# Mutating a nanobody against a polyketide cyclase

The target is a polyketide cyclase from Actinomycetes: MIEVTRTAKAAPERVWALLSDIEKWPALLPTFNQITRLDGTGPIGIGTKFDVRQPGLPKAVYQITDWEPGKLFTWQSQAPGVVTTASHRVEPTADGTRIVLTLDWTGPLARISTLLLGRKARRYVSSEAEHIAQAAEDGEGTD

The starting nanobody, numbered sequentially along its chain, is: QVQLVESGGGLVQPGRSLRLSCAASGYDFSLLFLAWYRQAPGKQRELVASISDDGITYYADSVKGRFTISRDNGKNTVYLQMNSLKPEDTAVYYCNVFMYDYWGQGTQVTVSS

Structure prediction before any mutation:
């Protein structure tokens, strides 16, 4: 399992607003080329699906499996022989926010997926945490 | 949609070599992770070899040292070089985009005297 922690000198609500606005990620995060919501226009929640395209990674459909506004969301992608699970947590701190991003592969091909994708995935998750934190911090002084 | 077309199968004697090819279209090939699977009669489809977009490879233990996966991004093609073929390598070989449900129609490899 990959786990990345990054602190941000920004309010947890600002960090969550950036993190939870998933369709805006390609404009904010260099690790996403395109994200397209596959179902309706209602509030995001458990069951919402996205077509996700990332540089150097297979195209994937991710579905929300846990949605706790202001705190946490988790999504999963199902592929032949492997499930990718990623969680996104926002935790208040005394002077800001702690961002905790995780990624895990399960199933018969999980070990092969780790071999082929593990270094790139760790780089991408680290970059995502960094860019979310930086964007949140950049916005704190000016609304 | 990704389209995958395998070729290069045939009937060969034990100890000989074959080279399989898979041409891909409908997506930026340089971003794809490619795999070869095989399925023998009465058996489940099994992963044989895979290659990432940046050249990291995996081989099943049964083929390691005998088979080589490679890619040519200029020709949108992935290859499987199969040396020292054995009767147990007899199967339909399928090209696949790794972690996707995109498959070619397969190419038959038969290793028999």
């Amino acid at each position: 399992m990959i786990e990345v922690t990054r602190t941000a000198k920004a309010a947890p609500e600002r960090v969550w607003a950036l993190l939870s606005d998933i369709e805006k990620w390609p404009a904010l995060l260099p690790t996403f080329n395109q994200i397209t919501r596959l179902d309706g226009t209602g509030p995001i929640g458990i069951g919402t699906k996205f077509d996700v395209r990332q540089p150097g990674l297979p195209k994937a459909v991710y579905q929300i499996t846990d949605w706790e506004p202001g705190k946490l969301f988790t999504w999963q992608s199902q592929a032949p022989g492997v499930v990718t699970t990623a969680s996104h947590r926002v935790e208040p701190t005394a002077d800001g926010t702690r961002i905790v991003l995780t990624l895990d592969w399960t199933g018969p091909l999980a070990r092969i997926s780790t071999l082929l994708l593990g270094r790139k995935a760790r780089r991408y998750v680290s970059s995502e945490a960094e860019h979310i934190a930086q964007a949140a911090e950049d916005g704190e002084g000016t609304d | 949609q990704v389209q995958l077309v395998e070729s290069g199968g045939g009937l060969v004697q034990p100890g000989r070599s074959l080279r399989l090819s898979c041409a891909a279209s409908g997506y930026d090939f340089s971003l794809l992770f490619l795999a070869w699977y095989r399925q023998a009669p009465g058996k489940q489809r099994e992963l044989v070899a895979s290659i990432s977009d940046d050249g990291i490879t995996y081989y099943a233990d049964s083929v390691k040292g005998r088979f080589t996966i490679s890619r040519d991004n200029g020709k949108n093609t992935v290859y499987l070089q199969m040396n020292s073929l054995k009767p147990e390598d007899t199967a339909v070989y399928y090209c696949n985009v790794f972690m996707y449900d995109y498959w070619g129609q397969g190419t038959q490899v038969t290793v028999s005297s």

Every structure and outcome here comes from computer prediction, with nothing measured in a laboratory.

1. For Ser52Ile with Met99Ser, the predicted binding outlook is negative relative to the incumbent, the best design so far, which remains the starting nanobody. In CDR3, Met99 rests against the target's Ala79, Val82 and Leu117, while Ser52 in CDR2 grazes target Leu116. The variant cannot be placed reliably, but serine at 99 would plausibly leave a hydrophobic patch uncovered.

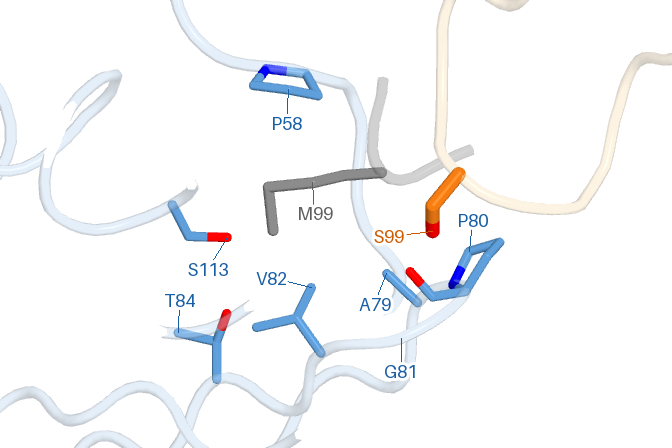
Met99Ser overlaid on the earlier pose near target Ala79 and Val82, with the old side chain gray, the new one orange and target residues blue. Only one of the repeated predictions is pictured each time, with dashes for its possible hydrogen bonds; only those that persist from model to model count as bonds in the text.

2. Leu31Val with Ser50Asp is predicted to weaken binding. Leu31 in CDR1 lightly touches target Gly56 and Leu57, and Ser50 in CDR2 skims target Ile112 and Leu116. No dependable pose emerges; one possible cost is burying a charge beside hydrocarbon side chains.

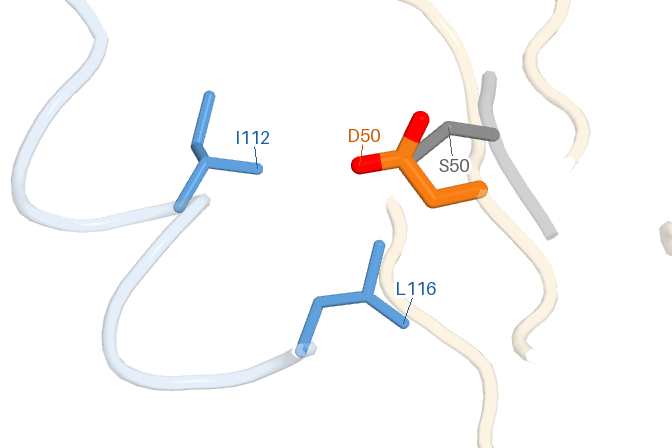
Ser50Asp beside target Ile112 and Leu116.

3. As far as predicted binding goes, Asp53Pro with Tyr102Phe is detrimental. Asp53 in CDR2 forms a salt bridge with target Lys120, whereas Tyr102 in CDR3 only brushes target Lys59. The new arrangement is uncertain, but proline cannot supply the charge and may distort the loop.

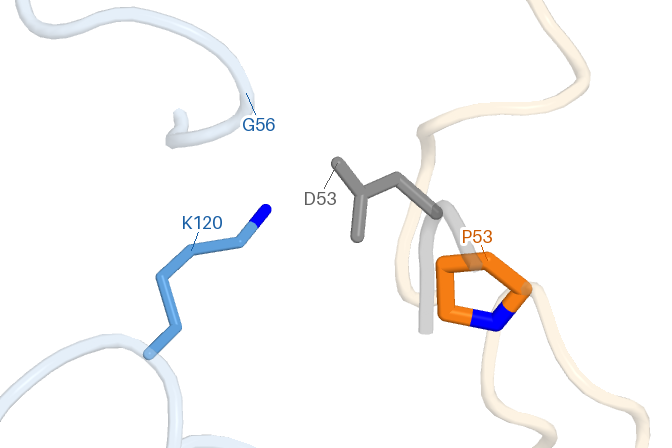
Asp53Pro with target Gly56 and Lys120.

4. Leu31Ile with Tyr58Gln brings a decline in predicted affinity from the incumbent. Leu31 is peripheral, but Tyr58 in CDR2 lies against Ile112 and Leu115 on a target helix. The variant has no trustworthy pose, though glutamine probably covers these nonpolar residues less well than an aromatic ring.

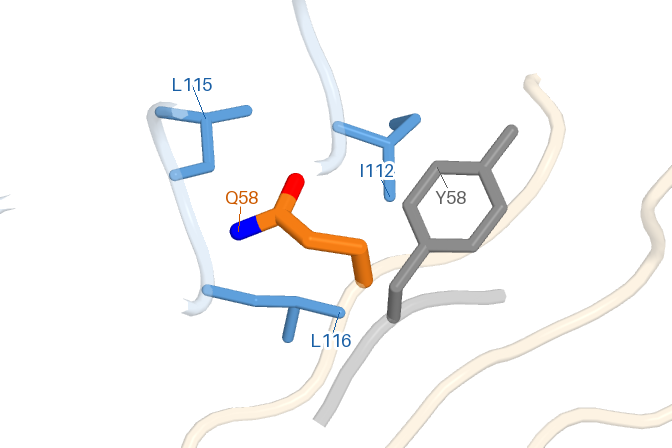
Tyr58Gln with target Ile112, Leu115 and Leu116.

5. Per the model, Phe33Tyr with Phe98Tyr probably leaves recognition of the target intact. In CDR1, Tyr33 keeps the contacts with target Leu116 and Leu117 and adds Lys120. In CDR3, Tyr98 still meets target Ile112, Ser113 and Leu116, loses Leu109, and hydrogen-bonds to Ser113's backbone and side chain. Losses elsewhere may offset the gains: binder Met99 leaves target Leu117, and binder Tyr100 leaves target Pro58. The incumbent stays.

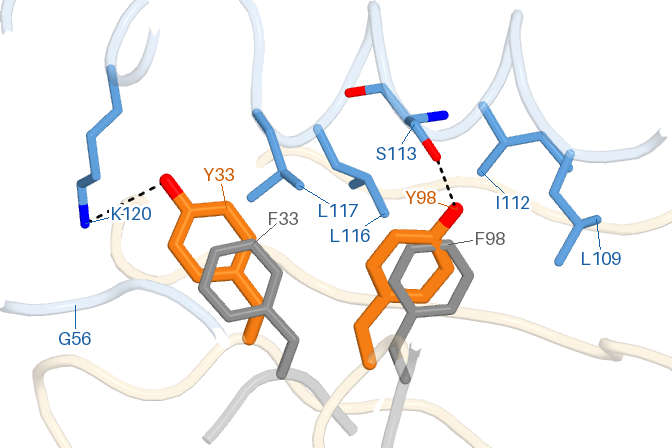
Phe98Tyr and Phe33Tyr with target Ser113, Leu116, Leu117 and Lys120.

6. Phe98Met with Tyr102Asn has a negative computed binding outlook. Phe98 nestles among target Leu109, Ile112, Ser113 and Leu116, while Tyr102 makes little contact. The new contacts are unresolved, but flexible methionine may fill the space at 98 less well than a rigid ring.

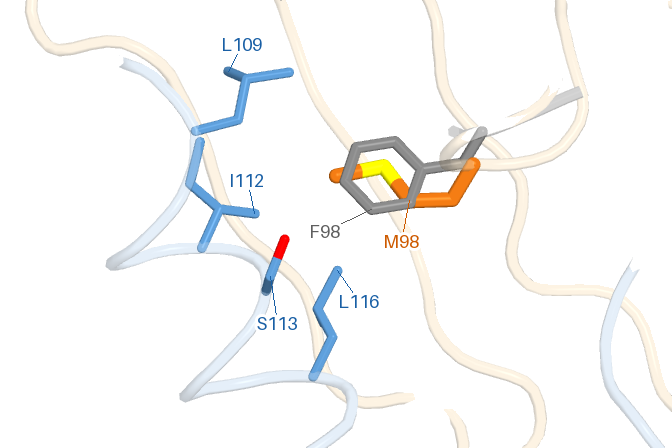
Phe98Met among target Leu109, Ile112, Ser113 and Leu116.

7. Tyr27Arg with Ser50Lys is expected to weaken binding. Tyr27 in CDR1 has no consistent target contact here, and Ser50 sits near target Ile112 and Leu116. The variant's placement is unclear. Both charges at position 50 have now appeared in losing pairs, suggesting that this nonpolar surface disfavors either.

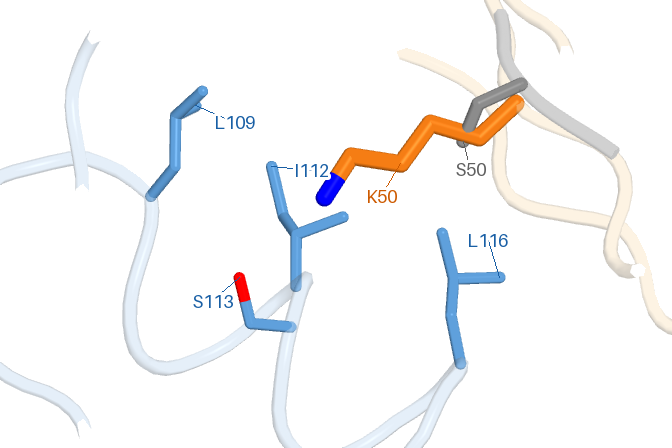
Ser50Lys overlaid on the earlier pose near target Ile112 and Leu116.

8. For predicted binding, Ile56Leu with Thr57Val is about neutral. In CDR2, Ile56 sits firmly against target Leu115 and Leu116, which Leu56 only brushes; position 57 grazes Leu115 either way. Binder Tyr58 also loses target Leu115, perhaps offset by binder Met99 reaching target Ser113. Neither mutation is kept.

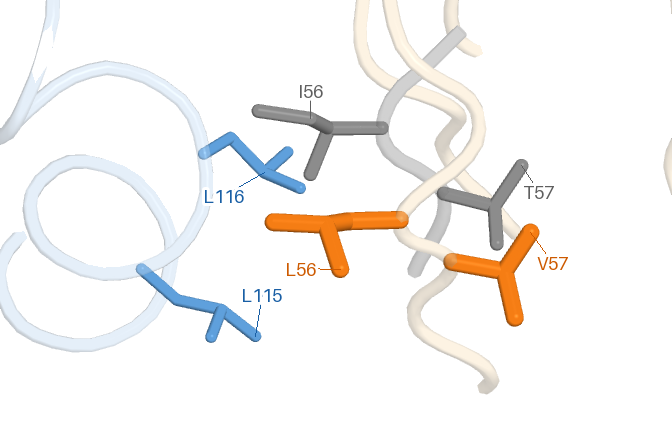
Ile56Leu and Thr57Val beside target Leu115 and Leu116.

9. According to the model, Phe33Tyr with Asp101Asn probably impairs recognition. Phe33 contacts target Leu116 and Leu117, and Asp101 in CDR3 just reaches target Pro80. Tyr33 was tolerated alongside Tyr98 in step 5, and without a reliable new pose, the contacts do not explain this decline.

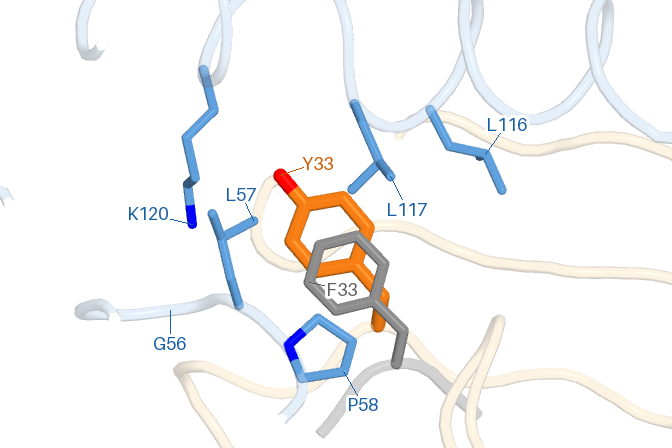
Phe33Tyr with target Leu116, Leu117 and Lys120.

10. With Asp53Tyr and Tyr100Trp, predicted affinity falls below the incumbent's. Tyr100 in CDR3 leans on target Pro58 and hydrogen-bonds to the backbone of target Lys59. No clear pose results, but tryptophan may fit that loop poorly, and Tyr53 cannot keep the salt bridge to target Lys120.

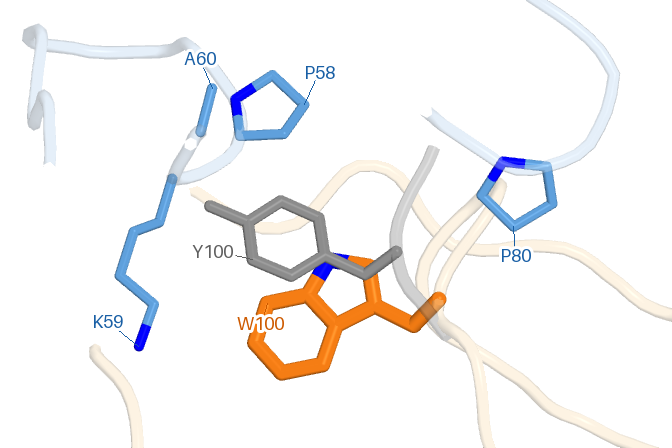
Tyr100Trp overlaid on the earlier pose near target Pro58 and Lys59.

11. For Tyr27His with Phe98Leu, the modelled binding outlook is negative. Tyr27 has no steady partner, whereas Phe98 covers the target surface from Leu109 to Leu116. Although the variant's contacts are uncertain, this result and step 6 together hint that position 98 needs a ring as well as hydrophobicity.

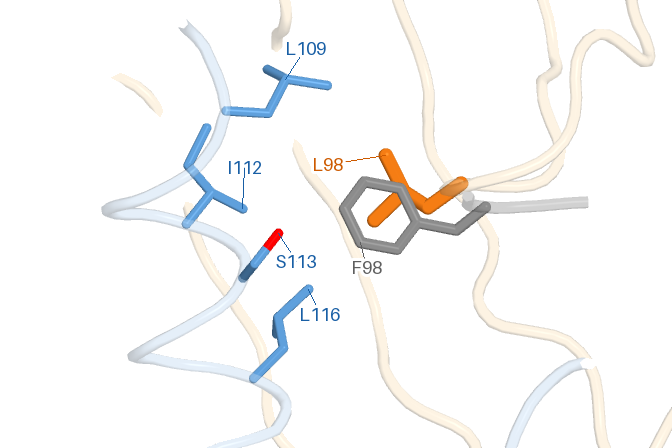
Phe98Leu among target Leu109, Ile112, Ser113 and Leu116.

12. Leu31Ala with Phe98Tyr is predicted to strengthen binding. The smaller Ala31 settles against target Gly56, which leucine only grazed. Tyr98 retains the contacts with target Ile112, Ser113 and Leu116 and, now bearing a hydroxyl, hydrogen-bonds to Ser113's side chain and the backbones of Leu109 and Ser113. Tyr98 also appeared in neutral step 5, so the credit belongs to the pair. Both mutations enter the incumbent.

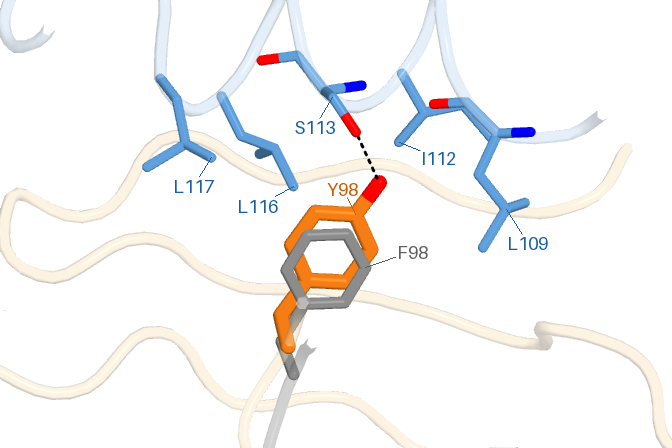
Phe98Tyr with target Leu109, Ile112, Ser113 and Leu116.

13. In terms of predicted binding, Asp53Lys with Ile56Phe is severely detrimental. The model finds no convincing pose. Lysine would replace the salt bridge to target Lys120 with like-charge repulsion, and phenylalanine may crowd target Leu115 and Leu116, where isoleucine fits.

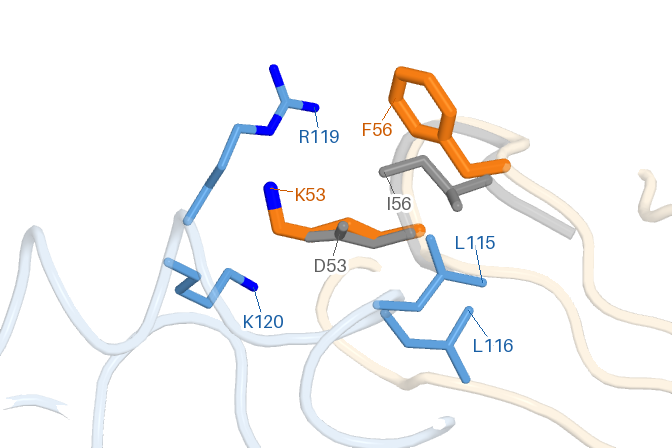
Ile56Phe and Asp53Lys overlaid on the earlier pose near target Leu115, Leu116, Arg119 and Lys120.

14. Phe33Asn with Leu34Phe brings a large improvement in predicted affinity. Asn33 keeps the contact with target Leu117 but gives up Leu116, and its CDR1 neighbor at 34 has no steady target contact before or after. Binder Leu32 gains target Leu57, and binder Tyr98 gains target Leu117. Meanwhile, binder Tyr27 loses a hydrogen bond to target Leu57's backbone, and binder Tyr100 loses target Ala60. Less bulk at 33 may let the loops settle, or Phe34 may reshape them from within; the contacts alone hardly explain so large a gain. Both mutations are carried forward.

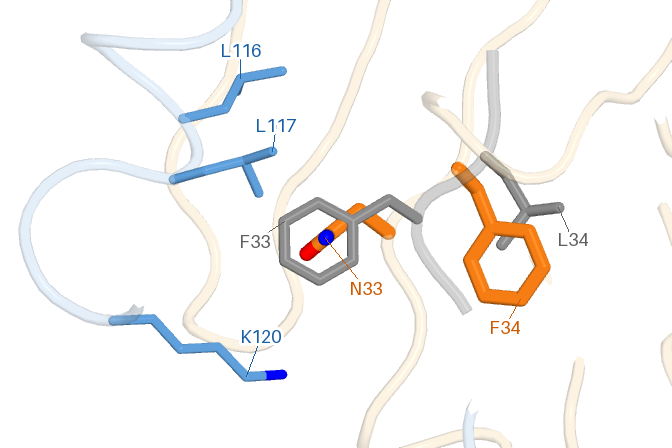
Phe33Asn and Leu34Phe with target Leu116, Leu117 and Lys120.

15. Per the model, Tyr27Arg with Leu32Val probably impairs recognition severely. In the incumbent, both CDR1 residues press against target Leu57 and Pro58, but neither replacement holds a steady contact. Binder Ala31, Tyr98 and Tyr102 also lose target Gly56, Leu117 and Pro58, respectively. The original pair seems to anchor CDR1 on this nonpolar loop.

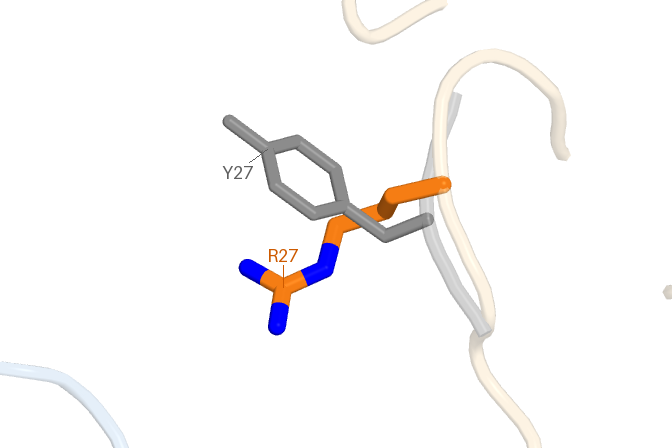
Tyr27Arg, with the old binder overlaid on the new pose and no target residue near enough to draw.

16. Asp28Tyr with Asp53Ser has a strongly negative predicted binding outlook. Tyr28 in CDR1 loses aspartate's contact with target Gly56, and Ser53 merely brushes target Lys120, without a salt bridge. Binder Tyr27 and Ala31 also let go of the target's Gly56 to Pro58 loop. New contacts from binder Leu32, Leu47 and Val97 apparently cannot compensate.

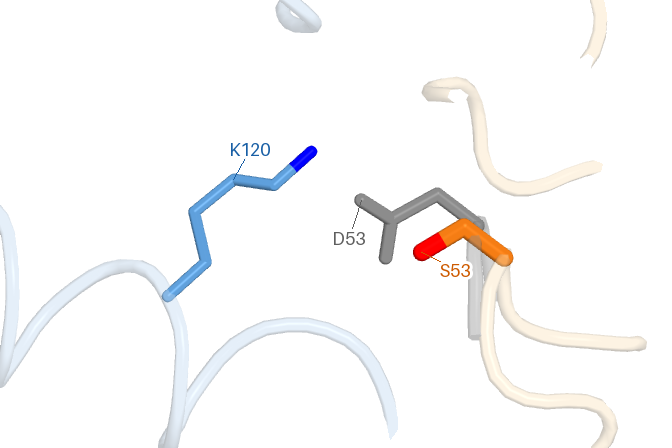
Asp53Ser with target Lys120.

17. As far as predicted binding goes, Asp54Glu with Asp101Asn is beneficial. In CDR2, Asp54 only skims target Leu116, but glutamate, one methylene longer, forms a salt bridge with target Arg123. Asn101 grazes target Pro80, while Asp101 has no steady contact in this background. The bridge is the likelier cause, since Asn101 was part of a losing pair in step 9, but neither mutation is tested alone. Both join the incumbent.

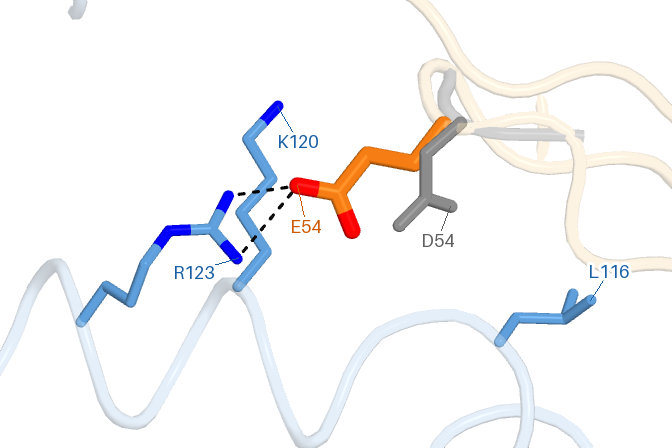
Asp54Glu with target Leu116, Lys120 and Arg123.

18. Asn33Trp with Ser52Ala brings a steep decline in predicted affinity. In the incumbent, Asn33 sits against target Leu117 and Ser52 against target Leu116. The variant cannot be positioned with confidence. Tryptophan may be too bulky here, consistent with step 14, though losing the serine hydroxyl could also matter.

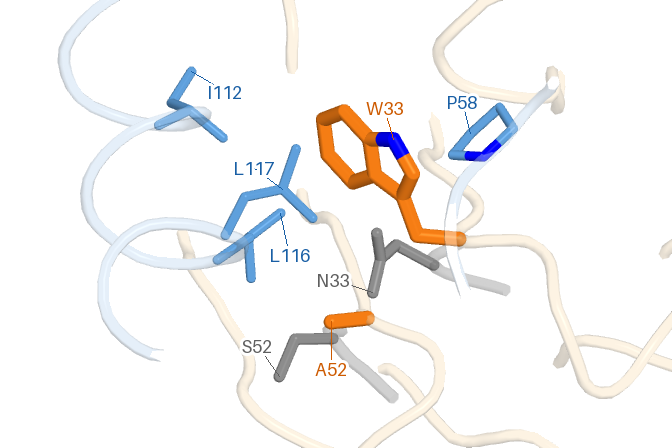
Asn33Trp and Ser52Ala with target Pro58, Ile112, Leu116 and Leu117.

The best design is the incumbent from step 17, carrying Leu31Ala, Phe33Asn, Leu34Phe, Asp54Glu, Phe98Tyr and Asp101Asn. It is predicted to bind far better than the start, with moderate confidence in its modelled interface.

Its sequence is: QVQLVESGGGLVQPGRSLRLSCAASGYDFSALNFAWYRQAPGKQRELVASISDEGITYYADSVKGRFTISRDNGKNTVYLQMNSLKPEDTAVYYCNVYMYNYWGQGTQVTVSS

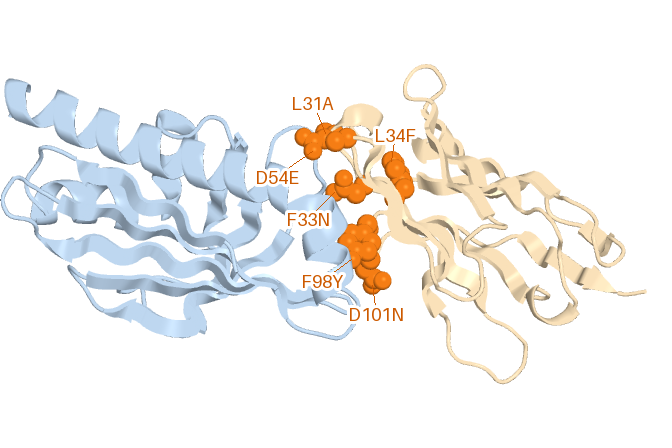
The final complex, with the target pale blue, the binder pale orange and side chains that differ from the start as orange spheres.

Against this target, the predictions favor covering the hydrophobic helical face of Ile112, Leu115, Leu116 and Leu117. Binder Tyr98 is central, combining an aromatic ring with hydrogen bonds to target Leu109 and Ser113. Around it, the binder's framework Leu47, Ile56, Tyr58 and Met99 supply nonpolar surface, while compact Asn33 and Ser52 fit close to the helix. Acidic residues at binder positions 53 and 54 pair with target Lys120 and Arg123, with glutamate providing the reach at 54. The target's Gly56 to Pro58 loop is best met by a small binder residue at 31 and by larger nonpolar or aromatic ones at 27, 32, 100 and 102.

The predictions disfavor removing the binder's Asp53, placing a charge at 50, giving up the ring at 98, putting tryptophan at 33, or replacing Tyr27 and Leu32 together. Because every step changes two residues, each preference for a single position remains an inference.